# Fitting a minibinder to the strands and helices of a DUF952 protein

The target, a DUF952 domain-containing protein: MSIILHIARRQDWEASVPYGYYEPDSLDTDGFIHCSTIGQTVDIANQFYANQQDLVLLCIDKYQTEAEVKYEVPACAGDEWAGSLFPRIYGPLNLSAVVLVVEFVPGEDGMFKLPAEIGWLIASLN

The starting design, a 73-residue helical minibinder: NIEELIERFSKYMNPNLLAFLLRELFPGIDEKEVSKLREEFKKELEKIKDPKEKFALFERFLEDYKEKYKKSQ

Predicted complex (target, then binder):
């Protein structure tokens, strides 16, 4: 599966559209864009984004990115993420690599679940 | 339900989804063909405002290529 996911504020995504590149603050602070696999995304969202509204998931084809994608263990991983590799995009994200954008809204309990659109995409591939 | 999924899915429809699915469903597809189909889809997509019509256009492009692929086998 070549899809990697990025949790973005809708406002930041929309601002990127006229320019063709998405450049979040993490490029300046950390040197890369934080991504996750489909299997990691919900747990990351619930740990770090709980109750946040106005989020979208960017579904990215990692083979279409201009910047390098590396899989690395987070520096501040703690025991729950120890040894887990997370995708990171080392540079601006060309929007031509973004294949799907989905609303990412927490449920009634403030917790996220995988959007049905991503489930559909997985099912379509088999 | 499926109609709600289609509507949400199509709200952010873009030509890169077609290109992605062509590559995934038809391994070995020529990238020139992917680029051609993506651009044709993009031009037609820009004429449509209704999300359900966008999804129908997307499915038509995939089905047309599927039929072409079957005939080449």
């Amino acid at each position: 599966m070549s899809i990697i996911l990025h949790i973005a504020r809708r406002q930041d995504w929309e601002a990127s559209v006229p320019y063709g590149y998405y450049e979040p603050d993490s490029l300046d602070t950390d040197g890369f864009i934080h991504c996750s696999t489909i299997g990691q995304t919900v747990d990351i969202a619930n740990q770090f984004y709980a109750n946040q509204q106005d989020l979208v998931l960017l579904c990215i084809d990692k083979y279409q990115t201009e910047a390098e994608v590396k899989y690395e263990v987070p520096a501040c991983a703690g025991d729950e993420w120890a040894g887990s590799l997370f995708p990171r995009i080392y540079g601006p994200l060309n929007l031509s690599a973004v294949v799907l954008v989905v609303e990412f809204v927490p449920g009634e309990d403030g917790m996220f679940k995988l959007p049905a659109e991503i489930g559909w995409l997985i099912a379509s591939l088999n | 339900n499926i109609e709600e999924l289609i509507e949400r899915f199509s709200k952010y429809m873009n030509p890169n989804l077609l290109a992605f699915l062509l590559r995934e469903l038809f391994p070995g597809i020529d990238e020139k063909e992917v680029s051609k189909l993506r651009e044709e889809f993009k031009k037609e997509l820009e004429k449509i405002k209704d999300p359900k019509e966008k999804f129908a256009l997307f499915e038509r492009f995939l089905e047309d290529y599927k039929e072409k692929y079957k005939k080449s086998q």

The site on the target included a strand running from Val99 to Glu103, a short helix just before it, and a C-terminal helix bearing Glu117, Trp120, Leu121 and Leu125. The binder faced it mainly with helix 1, helix 2 and the loop between them. Each round altered the parent sequence, the best design up to that point, and was compared with it. All structures and outcomes came from computational predictions assessed at the interface, not from measurements.

## The Trp120 helix and its surroundings

Round 1 made the substitution L5M in helix 1, and predicted binding was unchanged. Methionine lay against the target's Ala116, Glu117 and Trp120, just as leucine had. The two side chains are similar in size and both nonpolar, which probably made them interchangeable here. The parent sequence kept Leu5.

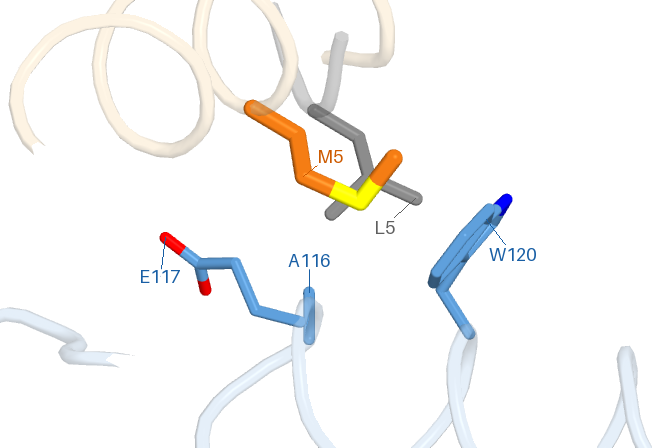
L5M beside the target's Ala116, Glu117 and Trp120, with the old side chain in gray, the new one in orange and target residues in blue. The close-ups each come from a single predicted structure, whose polar contacts are dashed; the text follows the consensus of the predictions, so the two can differ.

In round 2, E24K in helix 2 was predicted to be neutral. Lysine preserved the glutamate's contact with the target's Leu125 and added a hydrogen bond to its Ser2. Neither that bond nor the reversed charge brought an evident benefit, and Glu24 stayed.

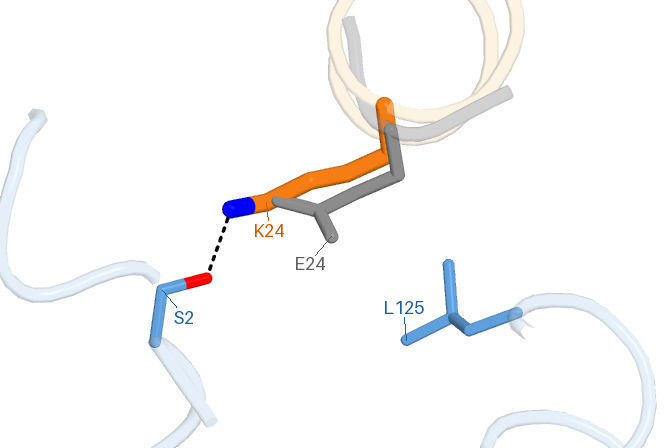
E24K with the target's Ser2 and Leu125.

Round 3 combined L5Y with N16W and came out far behind in the prediction. At the start of helix 2, Asn16 had hydrogen-bonded to the target backbone at Leu95, Ser96 and Val98, whereas tryptophan merely rested against Ser96. The binder's Tyr5 also lost touch with the target's Trp120. Losing a compact amide suited to exposed backbone was a plausible cause, although either substitution could have been responsible.

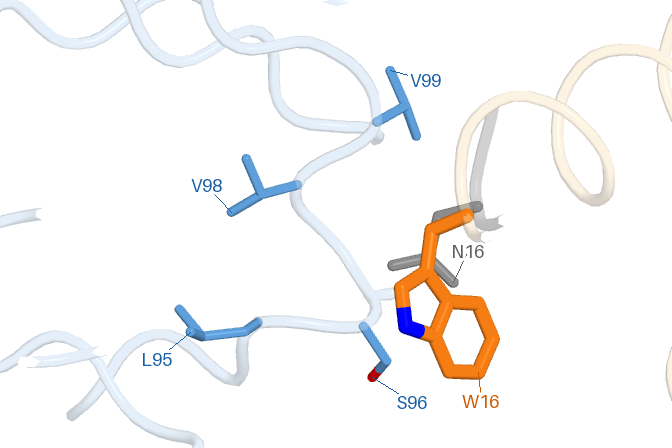
N16W with the target's Leu95, Ser96, Val98 and Val99.

L25M, tried in round 4, left predicted binding about where it had been. This helix 2 side chain exchanged a contact with the target's Leu125 for one with Ser124, suggesting some latitude at this edge of the site. The substitution was not kept.

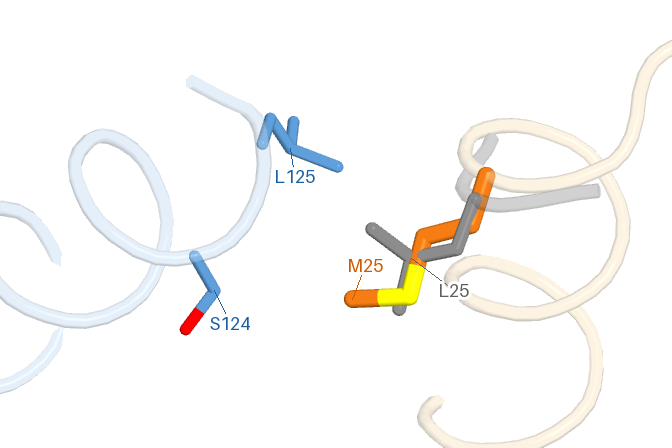
L25M near the target's Ser124 and Leu125.

Round 5 introduced L17E in helix 2, and predicted affinity decreased sharply, with no reliable placement of the binder. Leu17 had only grazed the target's Val99, Leu100 and Leu121, but all of these are nonpolar. A carboxylate there would probably shed water without finding a partner. Even a lightly touching residue could thus be constrained by its surroundings.

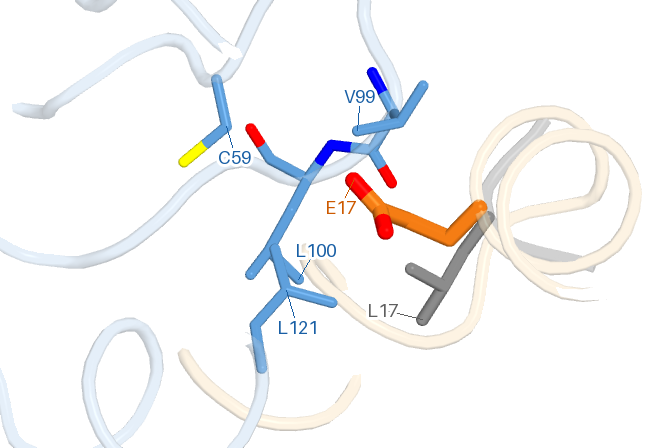
L17E laid onto the parent's pose, with the target's Val99, Leu100 and Leu121.

With E24L in round 6, the design was expected to be a weaker binder. Leucine touched the target's Leu125 as glutamate had, so the contacts did not explain the loss. Since lysine had been tolerated, the position may prefer a long side chain with a water-compatible tip.

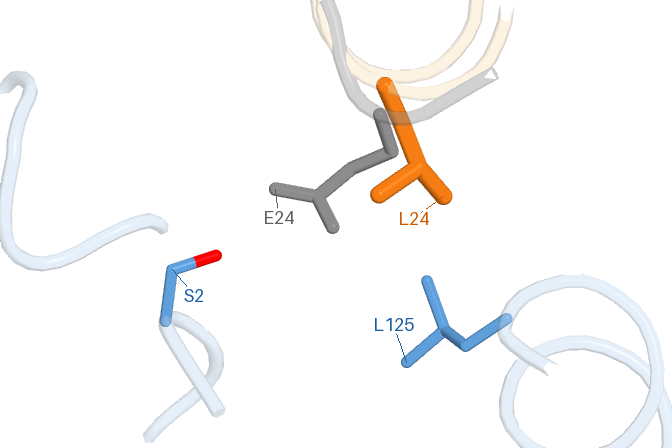
E24L with the target's Ser2 and Leu125.

Round 7 shortened a helix 2 side chain through L21V, with no appreciable change in predicted binding. Leucine had leaned on the target's Trp120, and valine met Leu125 instead. One nonpolar contact apparently compensated for the other, and Leu21 was retained.

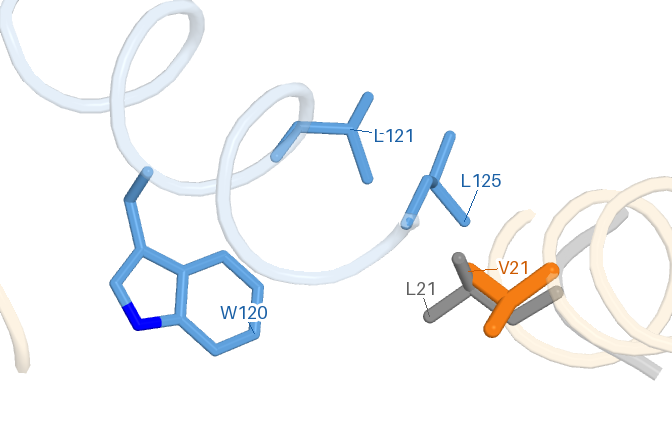
L21V beside the target's Trp120, Leu121 and Leu125.

The pair F9R and L17N, in round 8, was predicted to be strongly deleterious, and the model could not settle on a bound arrangement. Phe9 in helix 1 had covered the target's Leu100, Glu117 and Trp120. Both substitutions put polar groups into largely hydrophobic surroundings, a likely reason for the loss, though their shares could not be separated.

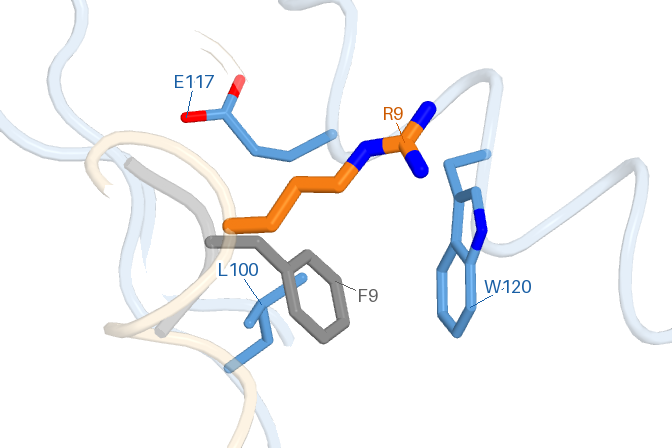
F9R superimposed on the parent's pose, with the target's Leu100, Glu117 and Trp120.

Round 9 reversed a charge in helix 1 with R8E, and predicted binding was reduced. Arg8 had lain against the target's Glu117 and formed a salt bridge with it. Glutamate instead brought two negative charges together, presumably turning attraction into repulsion.

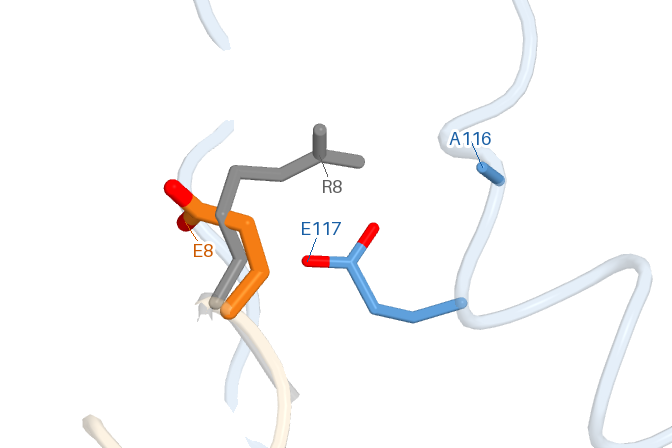
R8E opposite the target's Ala116 and Glu117.

In round 10, R23K in helix 2 came out level in the prediction. Arginine and lysine each only brushed the target's Gln64, so a swap that conserved the charge had little to disturb. The starting design remained the parent sequence.

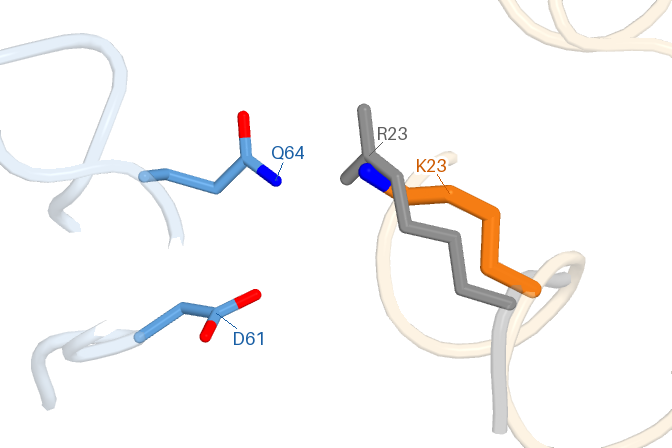
R23K near the target's Asp61 and Gln64.

## The strand from Val99 to Glu103

Round 11 joined Y12S with F20L, and predicted affinity decreased. In helix 1, Tyr12 had hydrogen-bonded to the target's Arg10 and Glu103 and lain against Val101. Serine made no lasting contact, and the binder's Lys11 lost its salt bridge to Glu103. In helix 2, Phe20 had spanned the target's Ile3, Asp61, Val99, Leu121 and Leu125, but leucine fell short of Leu121 and Leu125. Either loss could have contributed.

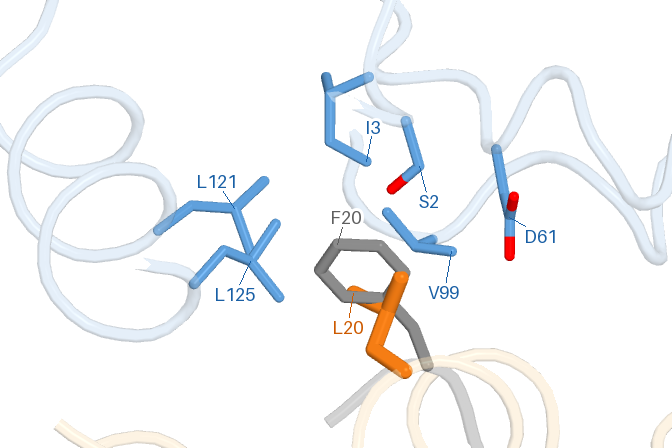
F20L among the target's Ile3, Asp61, Val99, Leu121 and Leu125.

Round 12 paired Y12S with F9M, came out ahead in the prediction and supplied the new parent sequence. Met9 kept the phenylalanine's contacts with the target's Leu100, Glu117 and Trp120, and the binder's Leu17 now reached Trp120. Ser12 only skimmed the target's Val101, and the Lys11 salt bridge again disappeared.

Smaller or more flexible side chains may have let the binder settle more comfortably, but neither substitution was tested alone. Tyr12's hydrogen bonds were evidently dispensable in this combination, which cast some suspicion on F20L in the preceding round.

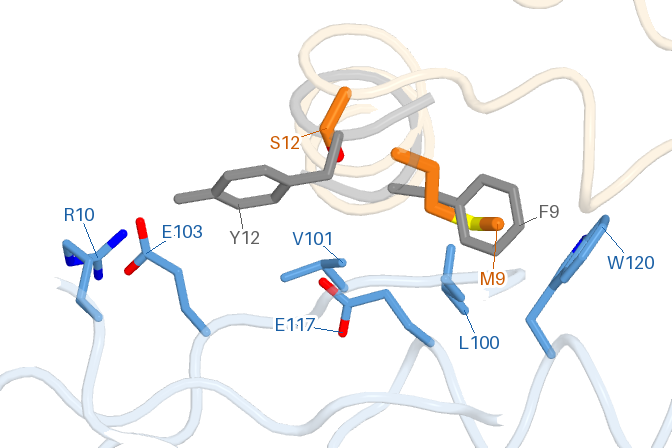
F9M and Y12S with the target's Arg10, Leu100, Val101, Glu103, Glu117 and Trp120.

In round 13, N14M together with L17F greatly reduced predicted binding. Asn14, in the binder's loop, had hydrogen-bonded to the target backbone at Val98 and touched Val99, while methionine held no stable contact. Phe17 reached the target's Leu100 and Leu121 as well as Trp120, but the binder's Phe58 lost its contact with that tryptophan. The missing hydrogen bond, crowding by the new ring, or both may have been to blame.

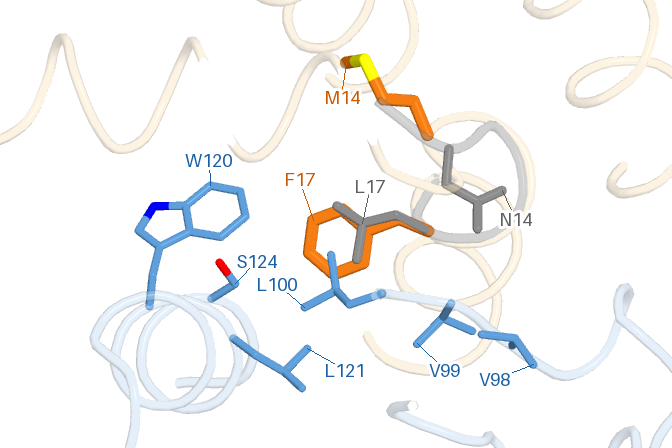
N14M and L17F with the target's Val98, Val99, Leu100, Trp120 and Leu121.

Round 14 made the single substitution N14T, which was predicted to be beneficial and was carried forward. Threonine hydrogen-bonded to the target backbone at Val99 as well as Val98, still touched Val99, and paired its own main chain with that residue. Nearby, the binder's Ser12 gained a main-chain hydrogen bond to the target's Val101, a contact with Val102 and a hydrogen bond to Glu117.

Threonine's short, branched side chain favors an extended backbone and offers a hydroxyl close to it. This probably helped align the loop with the edge of the target strand, outweighing lost contacts between the binder's Leu5 and the target's Glu117, and between the binder's Asn16 and the target's Val99.

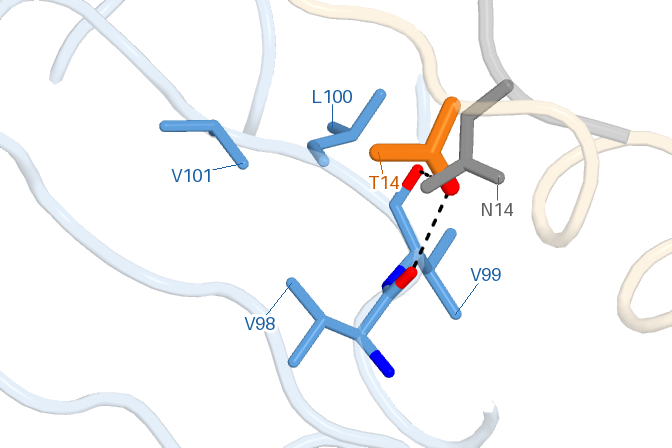
N14T alongside the target's Val98, Val99, Leu100 and Val101.

## Where strand and helix meet

M13N and F20I, combined in round 15, were expected to give a much weaker binder, and no trustworthy complex emerged. Met13 in the loop had lightly touched the target's Val99 and Leu100, nonpolar neighbors ill suited to asparagine. Isoleucine, like leucine earlier, probably lacked Phe20's reach from the strands to the C-terminal helix. The two effects could not be disentangled.

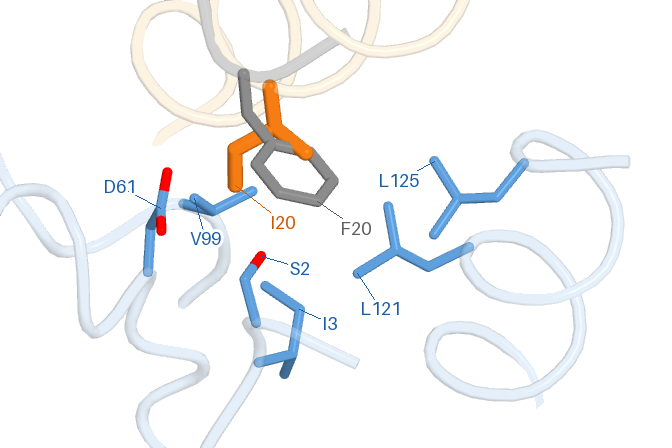
F20I placed on the parent's pose, with the target's Ile3, Asp61, Val99, Leu121 and Leu125.

Round 16 tested L5F with S12R, and predicted affinity fell steeply. Phe5 kept the leucine's contacts and added the target's Glu117. Arg12 touched the target's Leu100 and hydrogen-bonded to the Val101 backbone, but lost serine's main-chain pairing and its bond to Glu117. The binder's Thr14 also lost its pairing with the target's Val99. The added bulk, at one position or both, may have pushed the loop off the strand.

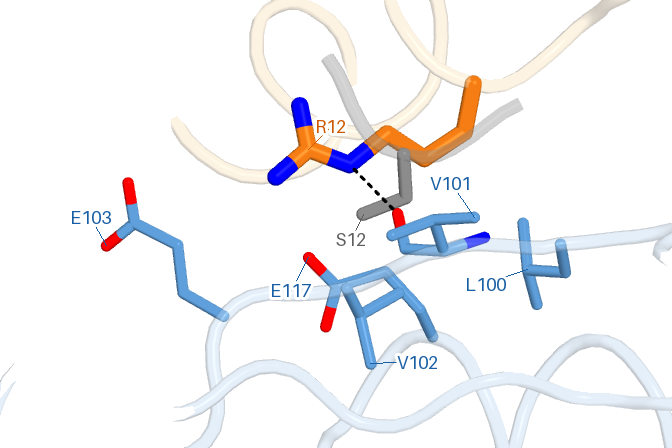
S12R with the target's Leu100, Val101, Val102 and Glu117.

The round 17 variant, L17Y with R23H, finished far behind in the prediction. Leu17 had by now nestled against the target's Val99, Leu100 and Trp120, whereas tyrosine met Leu100 and Leu121. His23 gave up arginine's contact with the target's Gln64, and the binder's Ser12 lost its hold on Val101, Val102 and Glu117. As in round 13, a ring at position 17 may have been too large, though it again came with another substitution.

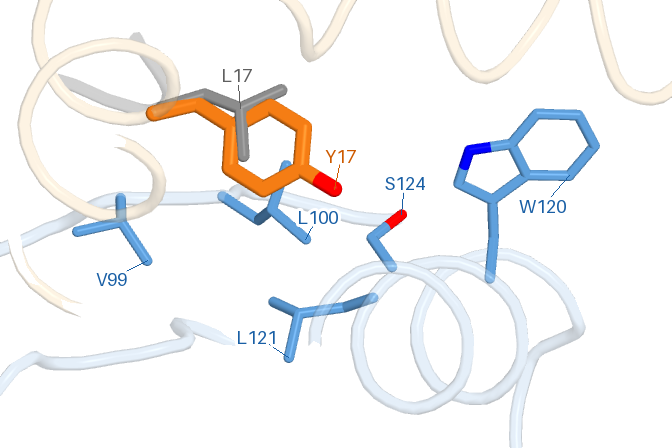
L17Y among the target's Val99, Leu100, Trp120 and Leu121.

In round 18, T14S and N16Q together were predicted to be highly deleterious. Ser14 retained a hydroxyl yet only grazed the target's Val99, without threonine's hydrogen bonds. Gln16 touched the target's Ser96 and Val99 but lost asparagine's bonds to the Leu95 and Val98 backbone, and the binder's Ser12 came unpaired from the strand. These conservative substitutions suggested that backbone recognition depended on exact length and branching at one or both positions.

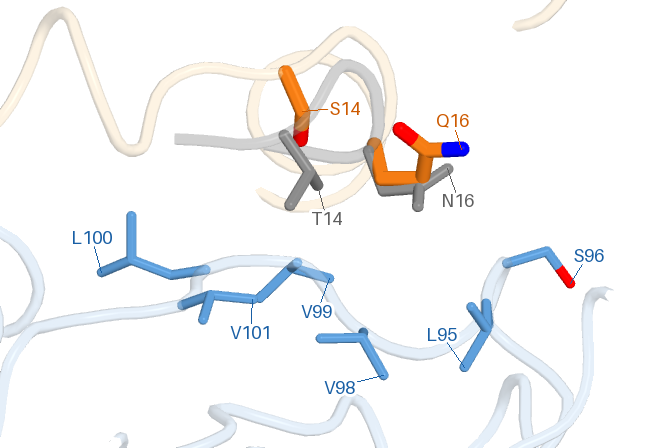
T14S and N16Q with the target's Leu95, Ser96, Val98 and Val99.

Round 19 brought together S12E and R23L, and predicted binding was severely reduced, leaving the binder's position uncertain. Glutamate replaced a small hydrogen-bond partner of the target's Glu117 with a longer, like-charged group, a plausible source of repulsion. Leucine replaced the arginine that had touched the target's Gln64 and may also have contributed.

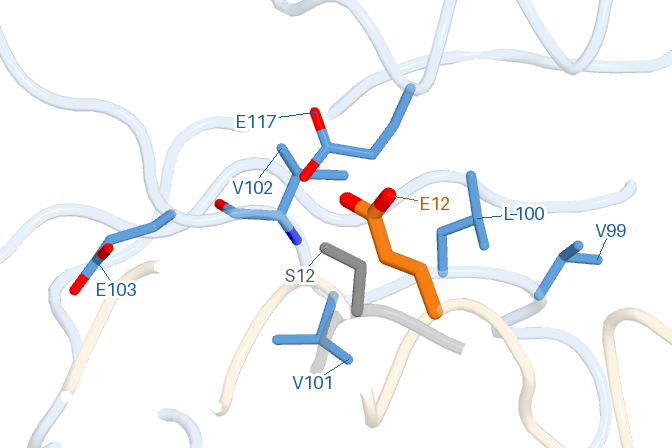
S12E overlaid on the parent's pose, with the target's Val101, Val102, Glu103 and Glu117.

## The assembled interface

The best design overall came from round 14 and carried F9M, Y12S and N14T. It stood far ahead of the starting design in the prediction, with a confidently modelled interface.

Its sequence: NIEELIERMSKSMTPNLLAFLLRELFPGIDEKEVSKLREEFKKELEKIKDPKEKFALFERFLEDYKEKYKKSQ

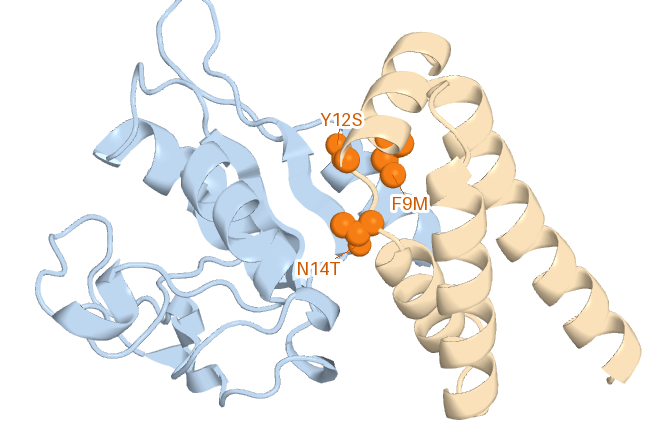
The final complex, with the target in pale blue, the binder in pale orange and the side chains that differ from the start as orange spheres.

The predictions favored a binder that read the target's exposed backbone with short polar residues. Thr14 had the most direct support, pairing with the target's Val99, while Ser12 paired with Val101 and Asn16 bonded to Leu95 and Val98. The target's Glu117 was suited by a positive charge at binder position 8 and accepted a hydrogen bond from Ser12.

Beside this polar network, the predictions favored nonpolar side chains of fitting size. The binder's Leu5, Met9, Leu17 and Leu21, with Phe55 and Phe58 from helix 4, surrounded the target's Trp120, and the Phe20 ring stretched from the target's Ile3 and Val99 to Leu121 and Leu125. Positions 5, 21, 23 and 25 tolerated conservative substitutions, and position 24 accepted either charge.

The clearest things to avoid were a negative charge at position 8 or 17 and leucine at position 24. On the less certain evidence of paired substitutions, the predictions also disfavored rings at 5 and 17, arginine at 9, long charged residues at 12, smaller side chains at 20, and departures from Thr14 and Asn16 that gave up their bonds to the target backbone.